Target, a nucleotidyltransferase domain-containing protein from an Alphaproteobacteria bacterium: MHTISEPFEAARFAASVVRRHIPDPSYKVFLFGSRADGSAHERSDIDIGIEGPAPVASAILAAIEDDLEEAPTLYSFDFVDFSRLPEKVRQVAQTRTSL

Starting nanobody (VHH), numbered sequentially: QVQLQESGGGLVEAGGSLRLSCLGSGLDYKILIAGWFRQAPGKEREFVASILWRDPGTNYADSVKGRFTISRDNAKNTVYLQMSSLKPEDTAVYYCAGATSGPSAVWGQGTQVTVSS

The two are predicted to dock like this:
């Protein structure tokens, strides 16, 4: 039984889940928040963002969230479609790490 | 459903201070990014500040940097905007906004802030 214990490995696994549902390369998948800027605590969630030319369909977002809840890791993921947010709100995620 | 409710607006003299609150409520929701926007009469709604809900991270419009502070109290599901050194130009309806998990963004109803000279 394999559990992903390293947070960046867990983030890359989450990105692979996203890519299964959204293979279009015009959508960028990235880590943001404390894991991206190096300020994360051991218990910090893993914040995953996606951004592309159009909002992602609600059914696709739900499927991604369901698959992430089954990920073989102790970390919790937060998943945000930045394409649905006003541009200035997106500026909160100034530090991003491409996944 | 997630709902946002602003409070704390009012009339204040220039140079004064005011604290806005934004209470979130709703079943089975998570706010991931919260923000404050404002709209003066005859102008477009503009960004004021935003904050990440669970991690460090804030952003401010240049016009409010050094005077306004956004903060949160996760236990109370509340986001605050502490406004100091207020100017008449800060007069506007202030709106709280939140990005939630899943497909939604939500807005509050707004609270009026009036700064007299």
């Amino acid at each position: 039984m394999h559990t992903i214990s390293e947070p960046f490995e867990a983030a890359r696994f989450a990105a692979s889940v996203v890519r299964r549902h959204i293979p279009d390369p015009s959508y960028k998948v990235f880590l943001f928040g404390s894991r991206a800027d190096g300020s994360a605590h051991e218990r910090s969630d893993i914040d995953i963002g996606i951004e592309g030319p159009a909002p992602v369909a609600s059914a696709i977002l739900a499927a991604i969230e369901d698959d992430l809840e089954e990920a073989p890791t102790l970390y919790s993921f937060d998943f945000v479609d930045f394409s649905r947010l006003p541009e200035k709100v997106r500026q909160v995620a100034q530090t991003r790490t491409s996944l | 459903q997630v709902q946002l409710q602003e409070s704390g607006g009012g009339l204040v003299e220039a140079g004064g201070s005011l604290r806005l609150s934004c209470l979130g409520s709703g079943l089975d929701y998570k706010i991931l990014i919260a923000g404050w926007f404002r709209q003066a009469p005859g102008k477009e709604r503009e960004f004021v500040a935003s904050i990440l809900w669970r991690d460090p991270g804030t952003n401010y419009a240049d016009s409010v940097k050094g005077r306004f502070t956004i903060s949160r109290d996760n236990a109370k599901n509340t986001v605050y905007l502490q406004m100091s050194s207020l100017k008449p130009e800060d007069t506007a309806v202030y709106y709280c906004a939140g990005a939630t998990s899943g497909p939604s963004a939500v807005w509050g109803q707004g609270t009026q802030v009036t700064v007299s000279s």

All structures and binding outcomes here are computed predictions, with no affinity measurements behind them.

The first mutant, I33V with P103R, was checked in silico and looked like a downgrade from the starting nanobody, the initial working design. In CDR1, I33 had rested against target F82 and V92, while P103 in CDR3 lay against target S58. The mutant could not be placed reliably, and the effects of its two replacements could not be separated.

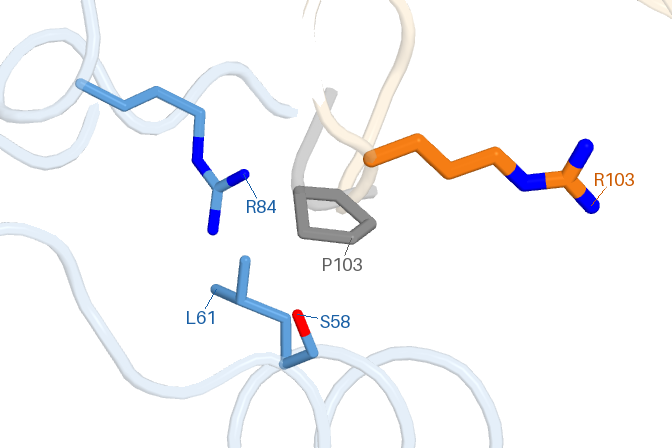
P103R near target S58, L61 and R84, with the old side chain gray, the new one orange and target residues blue. Only one of the repeated predictions is pictured each time, with dashes for its possible hydrogen bonds; the discussion ignores those that don't recur across predictions.

For mutant I33V alone, predicted target binding was diminished. Again no dependable pose emerged. Valine is one carbon smaller than isoleucine and may have underfilled the hydrophobic space beside target F82 and V92.

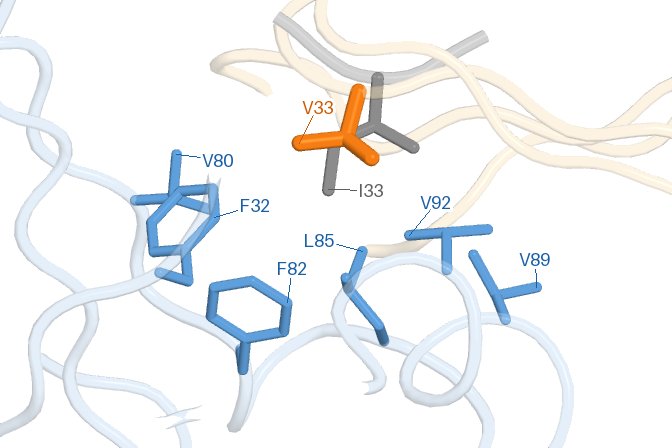
I33V among target V80, F82, L85, V89 and V92.

The G57D/S101Y variant was assessed next, and its predicted binding was weaker than that of the working design. G57 in CDR2 had only grazed target V92, and S101 in CDR3 target E65. Added charge or bulk may have been poorly accommodated, but without a reliable pose the cause remained open.

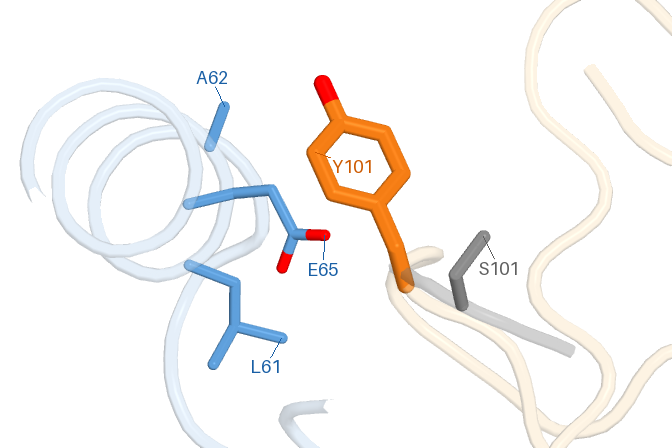
S101Y beside target L61, A62 and E65.

Checked in silico, R54L with S101W looked like a downgrade. R54 in CDR2 had formed salt bridges with target D45 and D78, and the mutant had no trustworthy placement. Leucine offers these carboxylates no polar partner, although the large tryptophan could equally have been responsible.

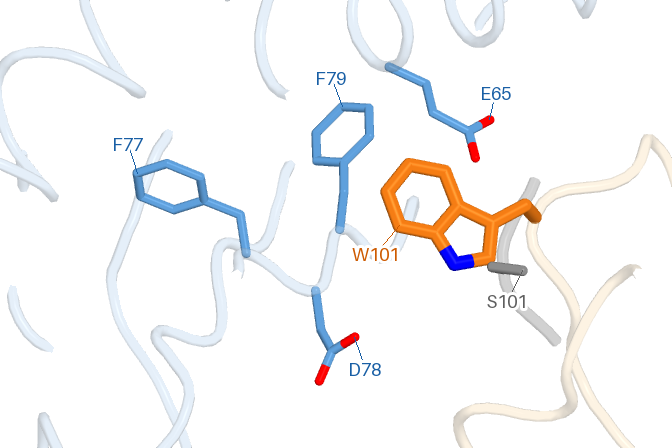
S101W beside target E65, F77, D78 and F79.

Mutant K30R/I33L showed diminished binding in the model. K30 in CDR1 had been marginally in contact with target D78, and I33 had lain against target F82 and V92. Both replacements were conservative, yet the pose became uncertain. Together with I33V, this suggested a need for isoleucine's particular shape, though K30R may have contributed.

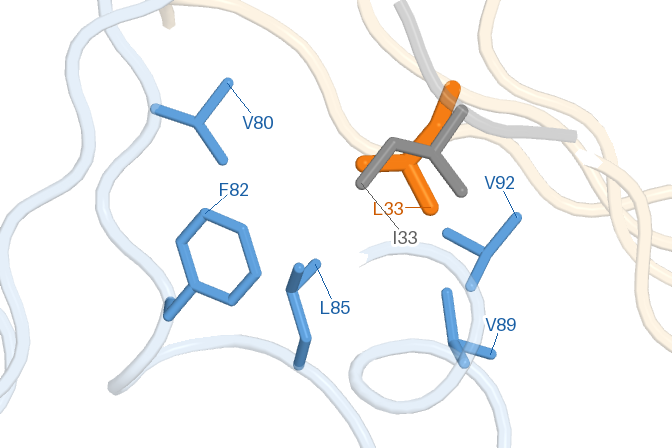
I33L among target V80, F82, L85, V89 and V92.

The P103Q variant was predicted to bind more strongly than the working design, and it was carried forward. Proline's contact with target S58 gave way to a glancing one between glutamine and target R84, while the binder's S104 gained a hydrogen bond to R84. Removing the proline ring may have freed CDR3 to make that bond.

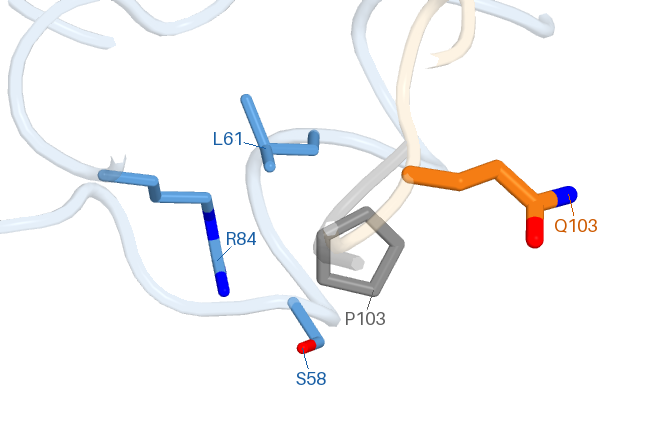
P103Q near target S58, L61 and R84.

In silico, S101L with S104A looked like a large downgrade. In the working design, S101 hydrogen-bonded to the backbone of target F79, and S104 to target R84. Neither new side chain can form hydrogen bonds, which may explain why the mutant could not be positioned with confidence.

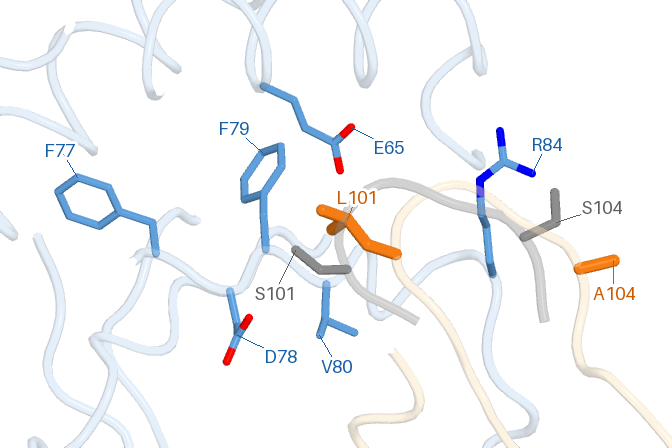
S101L and S104A with target E65, D78, F79, V80 and R84.

For mutant D55S/G57Q, predicted binding was enhanced, and both CDR2 replacements entered the working design. D55 had hydrogen-bonded to target S34 but sat near the like charge of target D47. Serine removed that charge and hydrogen-bonded to target D37, while Q57 reached the backbone of target Q94 and T95. The binder's R54 added a salt bridge to target D47, although its I33 lost contact with target V92. Relieved repulsion and new hydrogen bonds could both have helped.

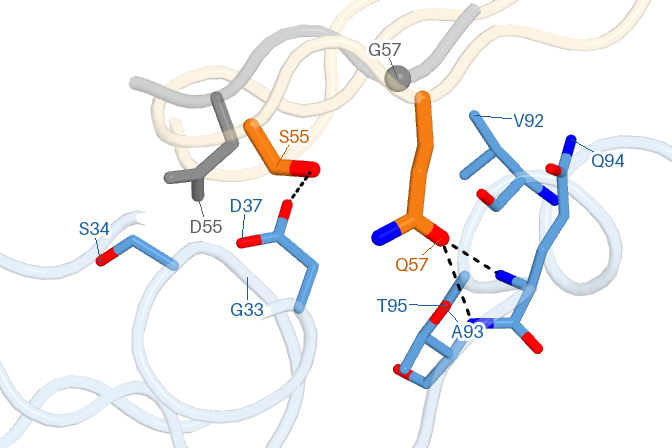
D55S and G57Q with target G33, S34, D37, Q94 and T95.

Computed binding of the S55K/Q57L variant was far weaker than that of the working design, and its pose was unresolved. Leucine could not reproduce Q57's hydrogen bonds to the backbone of target Q94 and T95. Lysine might have complemented target D37, but was perhaps too long for serine's place against target G33.

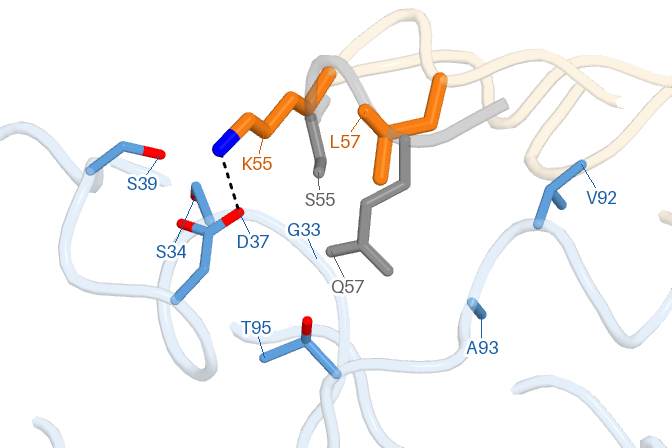
S55K and Q57L with target G33, S34, D37, V92 and T95.

K30H with A99I was checked in silico and looked like a downgrade. Histidine, mostly uncharged at neutral pH, gave up K30's salt bridge to target D78. In CDR3, I99 pressed against target L85 and V89, where alanine had only brushed target V80 and L85. However, the binder's S101 and G102 lost their hydrogen bonds to the backbone of target F79, and its framework F37 left target P86. The added hydrophobic contact apparently did not offset these losses.

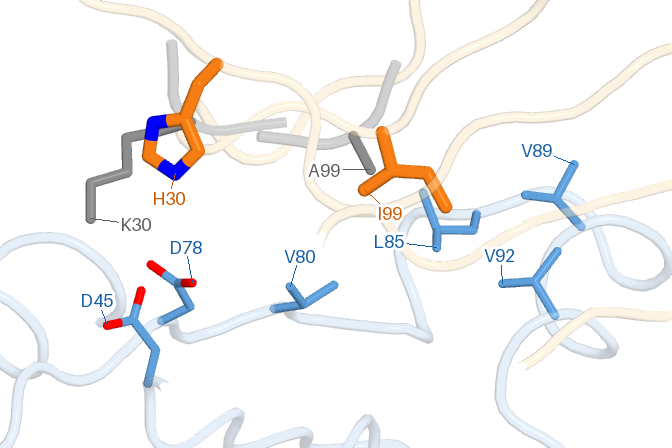
A99I and K30H with target D45, D78, V80, L85 and V89.

Mutant L52V/Q103L had diminished predicted binding. In CDR2, valine kept leucine's contacts with target F32 and V92. L103 remained at the fringe of target R84, and the binder's I33 regained target V92. These contacts did not explain the decline.

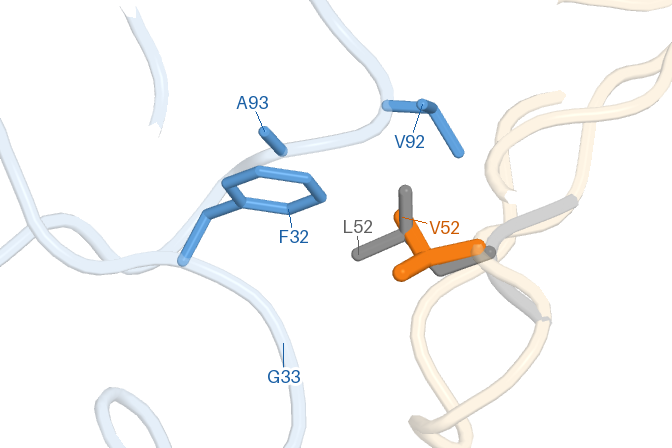
L52V beside target F32, G33, V92 and A93.

The I51P variant was predicted to bind far more weakly than the working design. I51 had scarcely met target V92, yet the mutant had no credible pose. Proline lacks a backbone NH and restricts the chain, so it may have distorted the base of CDR2.

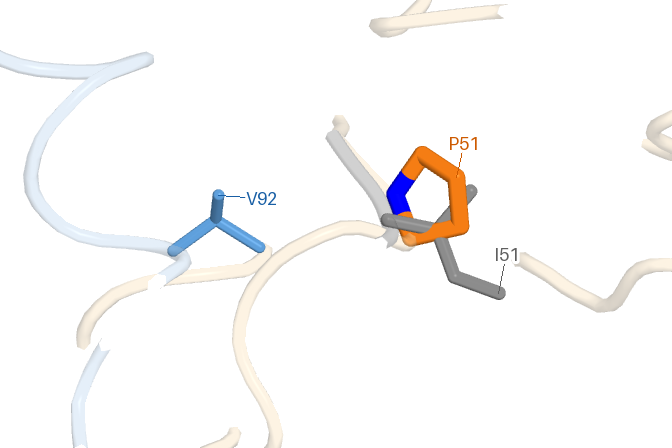
I51P laid onto the earlier design's pose, near target V92.

Checked in silico, L32A looked like a wash and was not retained. In CDR1, leucine had lain against target D78 and V80, whereas alanine only skimmed target F32 and V80. The binder's S101 and G102 gained hydrogen bonds to target E65, possibly compensating.

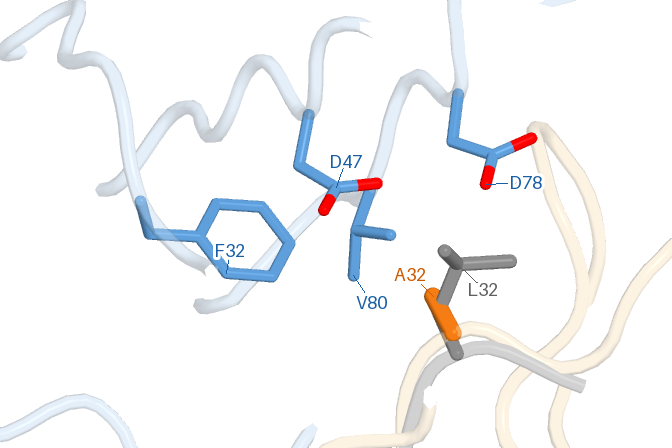
L32A near target F32, D47, D78 and V80.

For mutant S50N/R54S, modelled binding was enhanced, and both CDR2 replacements were kept. N50 preserved serine's contact with target V92 and added a hydrogen bond to the backbone of target V89. S54 gave up arginine's salt bridges to target D45, D47 and D78, instead hydrogen-bonding to D47 and the backbone of target S34. The binder's F37 lost contact with target P86. Arginine was therefore dispensable in this combination, although neither replacement could be credited alone.

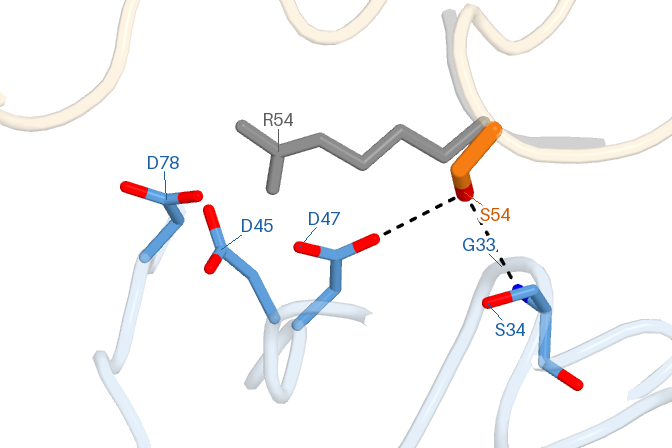
R54S among target G33, S34, D45, D47 and D78.

Predicted binding of the A105F variant was stronger, and it became the working design. Alanine at this CDR3 position had made no consistent target contact, whereas phenylalanine settled against target P86 and V89. The binder's I33 gained target V89 and V92, and its A99 gained target L85. Fuller burial of this hydrophobic patch apparently outweighed the loss of S101's contact with target D78 and of the hydrogen bonds from S101 and G102 to target F79.

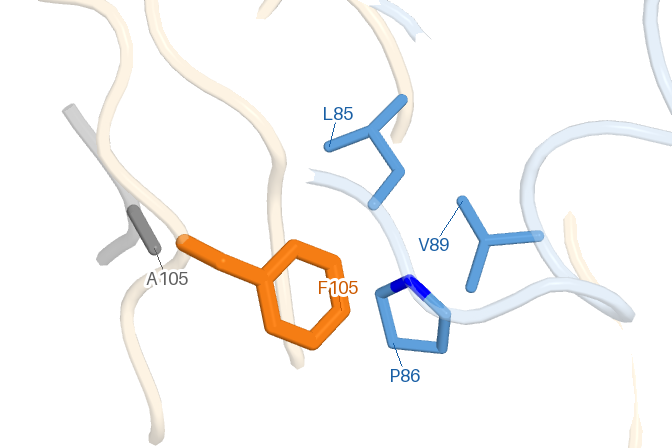
A105F beside target L85, P86 and V89.

In silico, L32V looked like a wash, and leucine stayed. Valine maintained the contacts with target D78 and V80 and added target F32. As with L32A, the position seemed tolerant of a smaller aliphatic side chain.

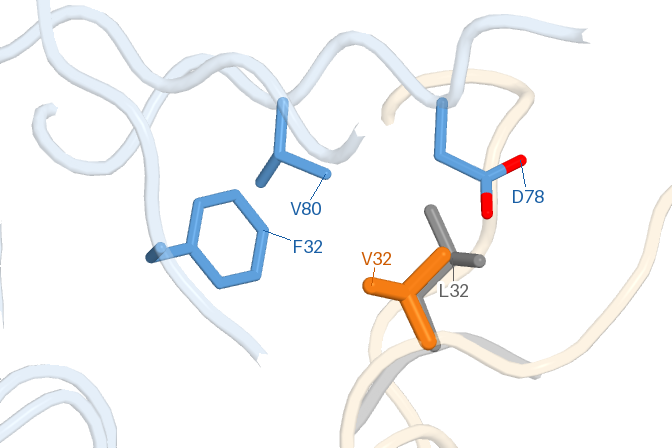
L32V beside target F32, D78 and V80.

Mutant L52F showed greatly diminished predicted binding. The ring still met target F32 but exchanged target V92 for Q94. The binder's I33 lost target V89 and V92, and its N50 lost the hydrogen bond to the V89 backbone. Binder I33, F47 and P56 found new contacts with target F32, V92 and S39, respectively. The ring was probably too bulky and shifted the binder on the helical residues V89 and V92 of the target.

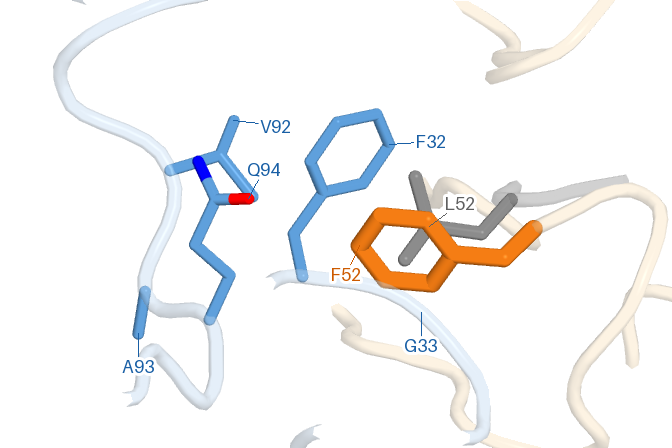
L52F among target F32, G33, V92, A93 and Q94.

The I33R variant was computed to bind far more weakly than the working design. Isoleucine had nestled among target F82, V89 and V92, and no reliable complex was obtained with arginine. Burying a long, charged side chain there would be costly, consistent with a site that seemed selective even among aliphatic residues.

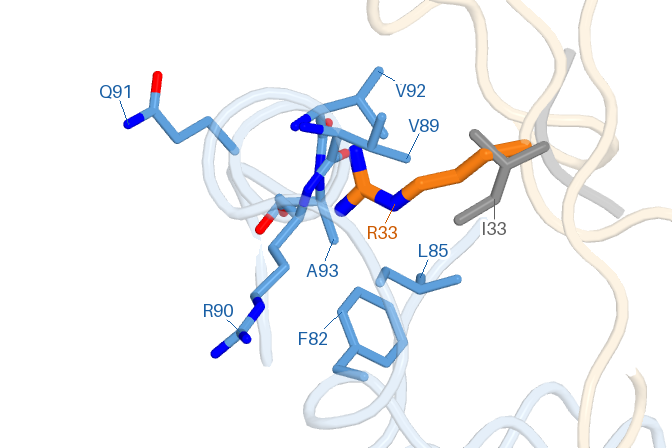
I33R laid onto the earlier design's pose, among target F82, L85, V89 and V92.

Checked in silico, Q103R looked like a large downgrade. By this stage Q103 lay against target L61 and V80 and hydrogen-bonded to target E65 and the backbone of target F79 and D81. Arginine kept L61 and formed a salt bridge with E65, and the binder's K30 gained close contact with target D78, but the V80 contact and backbone bonds disappeared. The neutral amide apparently suited this strand edge better than a longer, charged group.

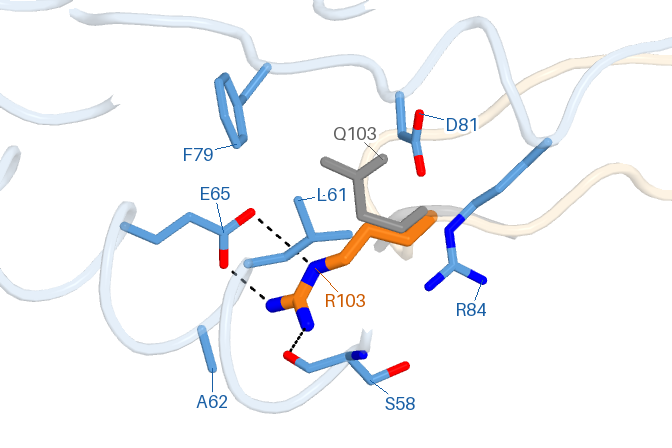
Q103R among target L61, E65, F79, D81 and R84.

The best design overall carried S50N, R54S, D55S, G57Q, P103Q and A105F. It had a confidently modelled interface and was predicted to bind far better than the starting nanobody.

Final sequence: QVQLQESGGGLVEAGGSLRLSCLGSGLDYKILIAGWFRQAPGKEREFVANILWSSPQTNYADSVKGRFTISRDNAKNTVYLQMSSLKPEDTAVYYCAGATSGQSFVWGQGTQVTVSS

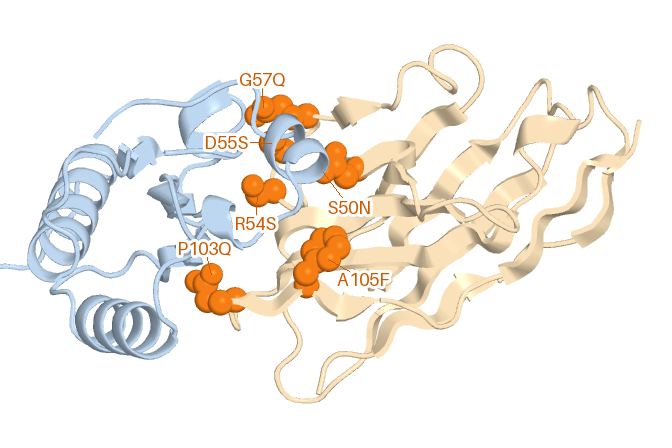
The final complex, with the target pale blue, the binder pale orange and side chains that differ from the start as orange spheres.

The predictions favored closely fitted hydrophobic side chains over target F32, F82, L85, P86, V89 and V92. These were isoleucine at binder position 33, leucine at 52 and phenylalanine at 105, supported by the binder's A99 and framework F37, with its F47 against target K88. Binder position 32 accepted leucine, valine or alanine.

Around that core, the predictions favored neutral hydrogen-bonding side chains. Serines at binder positions 54 and 55 served target D47 and D37, and asparagine at 50 and glutamines at 57 and 103 reached exposed target backbone. The CDR2 residues among these were supported only as paired replacements. The binder's K30 supplied a positive charge for target D45 and D78.

The predictions disfavored valine or arginine at binder position 33, proline at 51, phenylalanine at 52 and arginine at 103. Larger residues at 101 and leucine at 54 or 57 also fared poorly, though only in double mutants. In these models, neither a new salt bridge nor extra hydrophobic bulk was worth displacing a residue that already fitted well.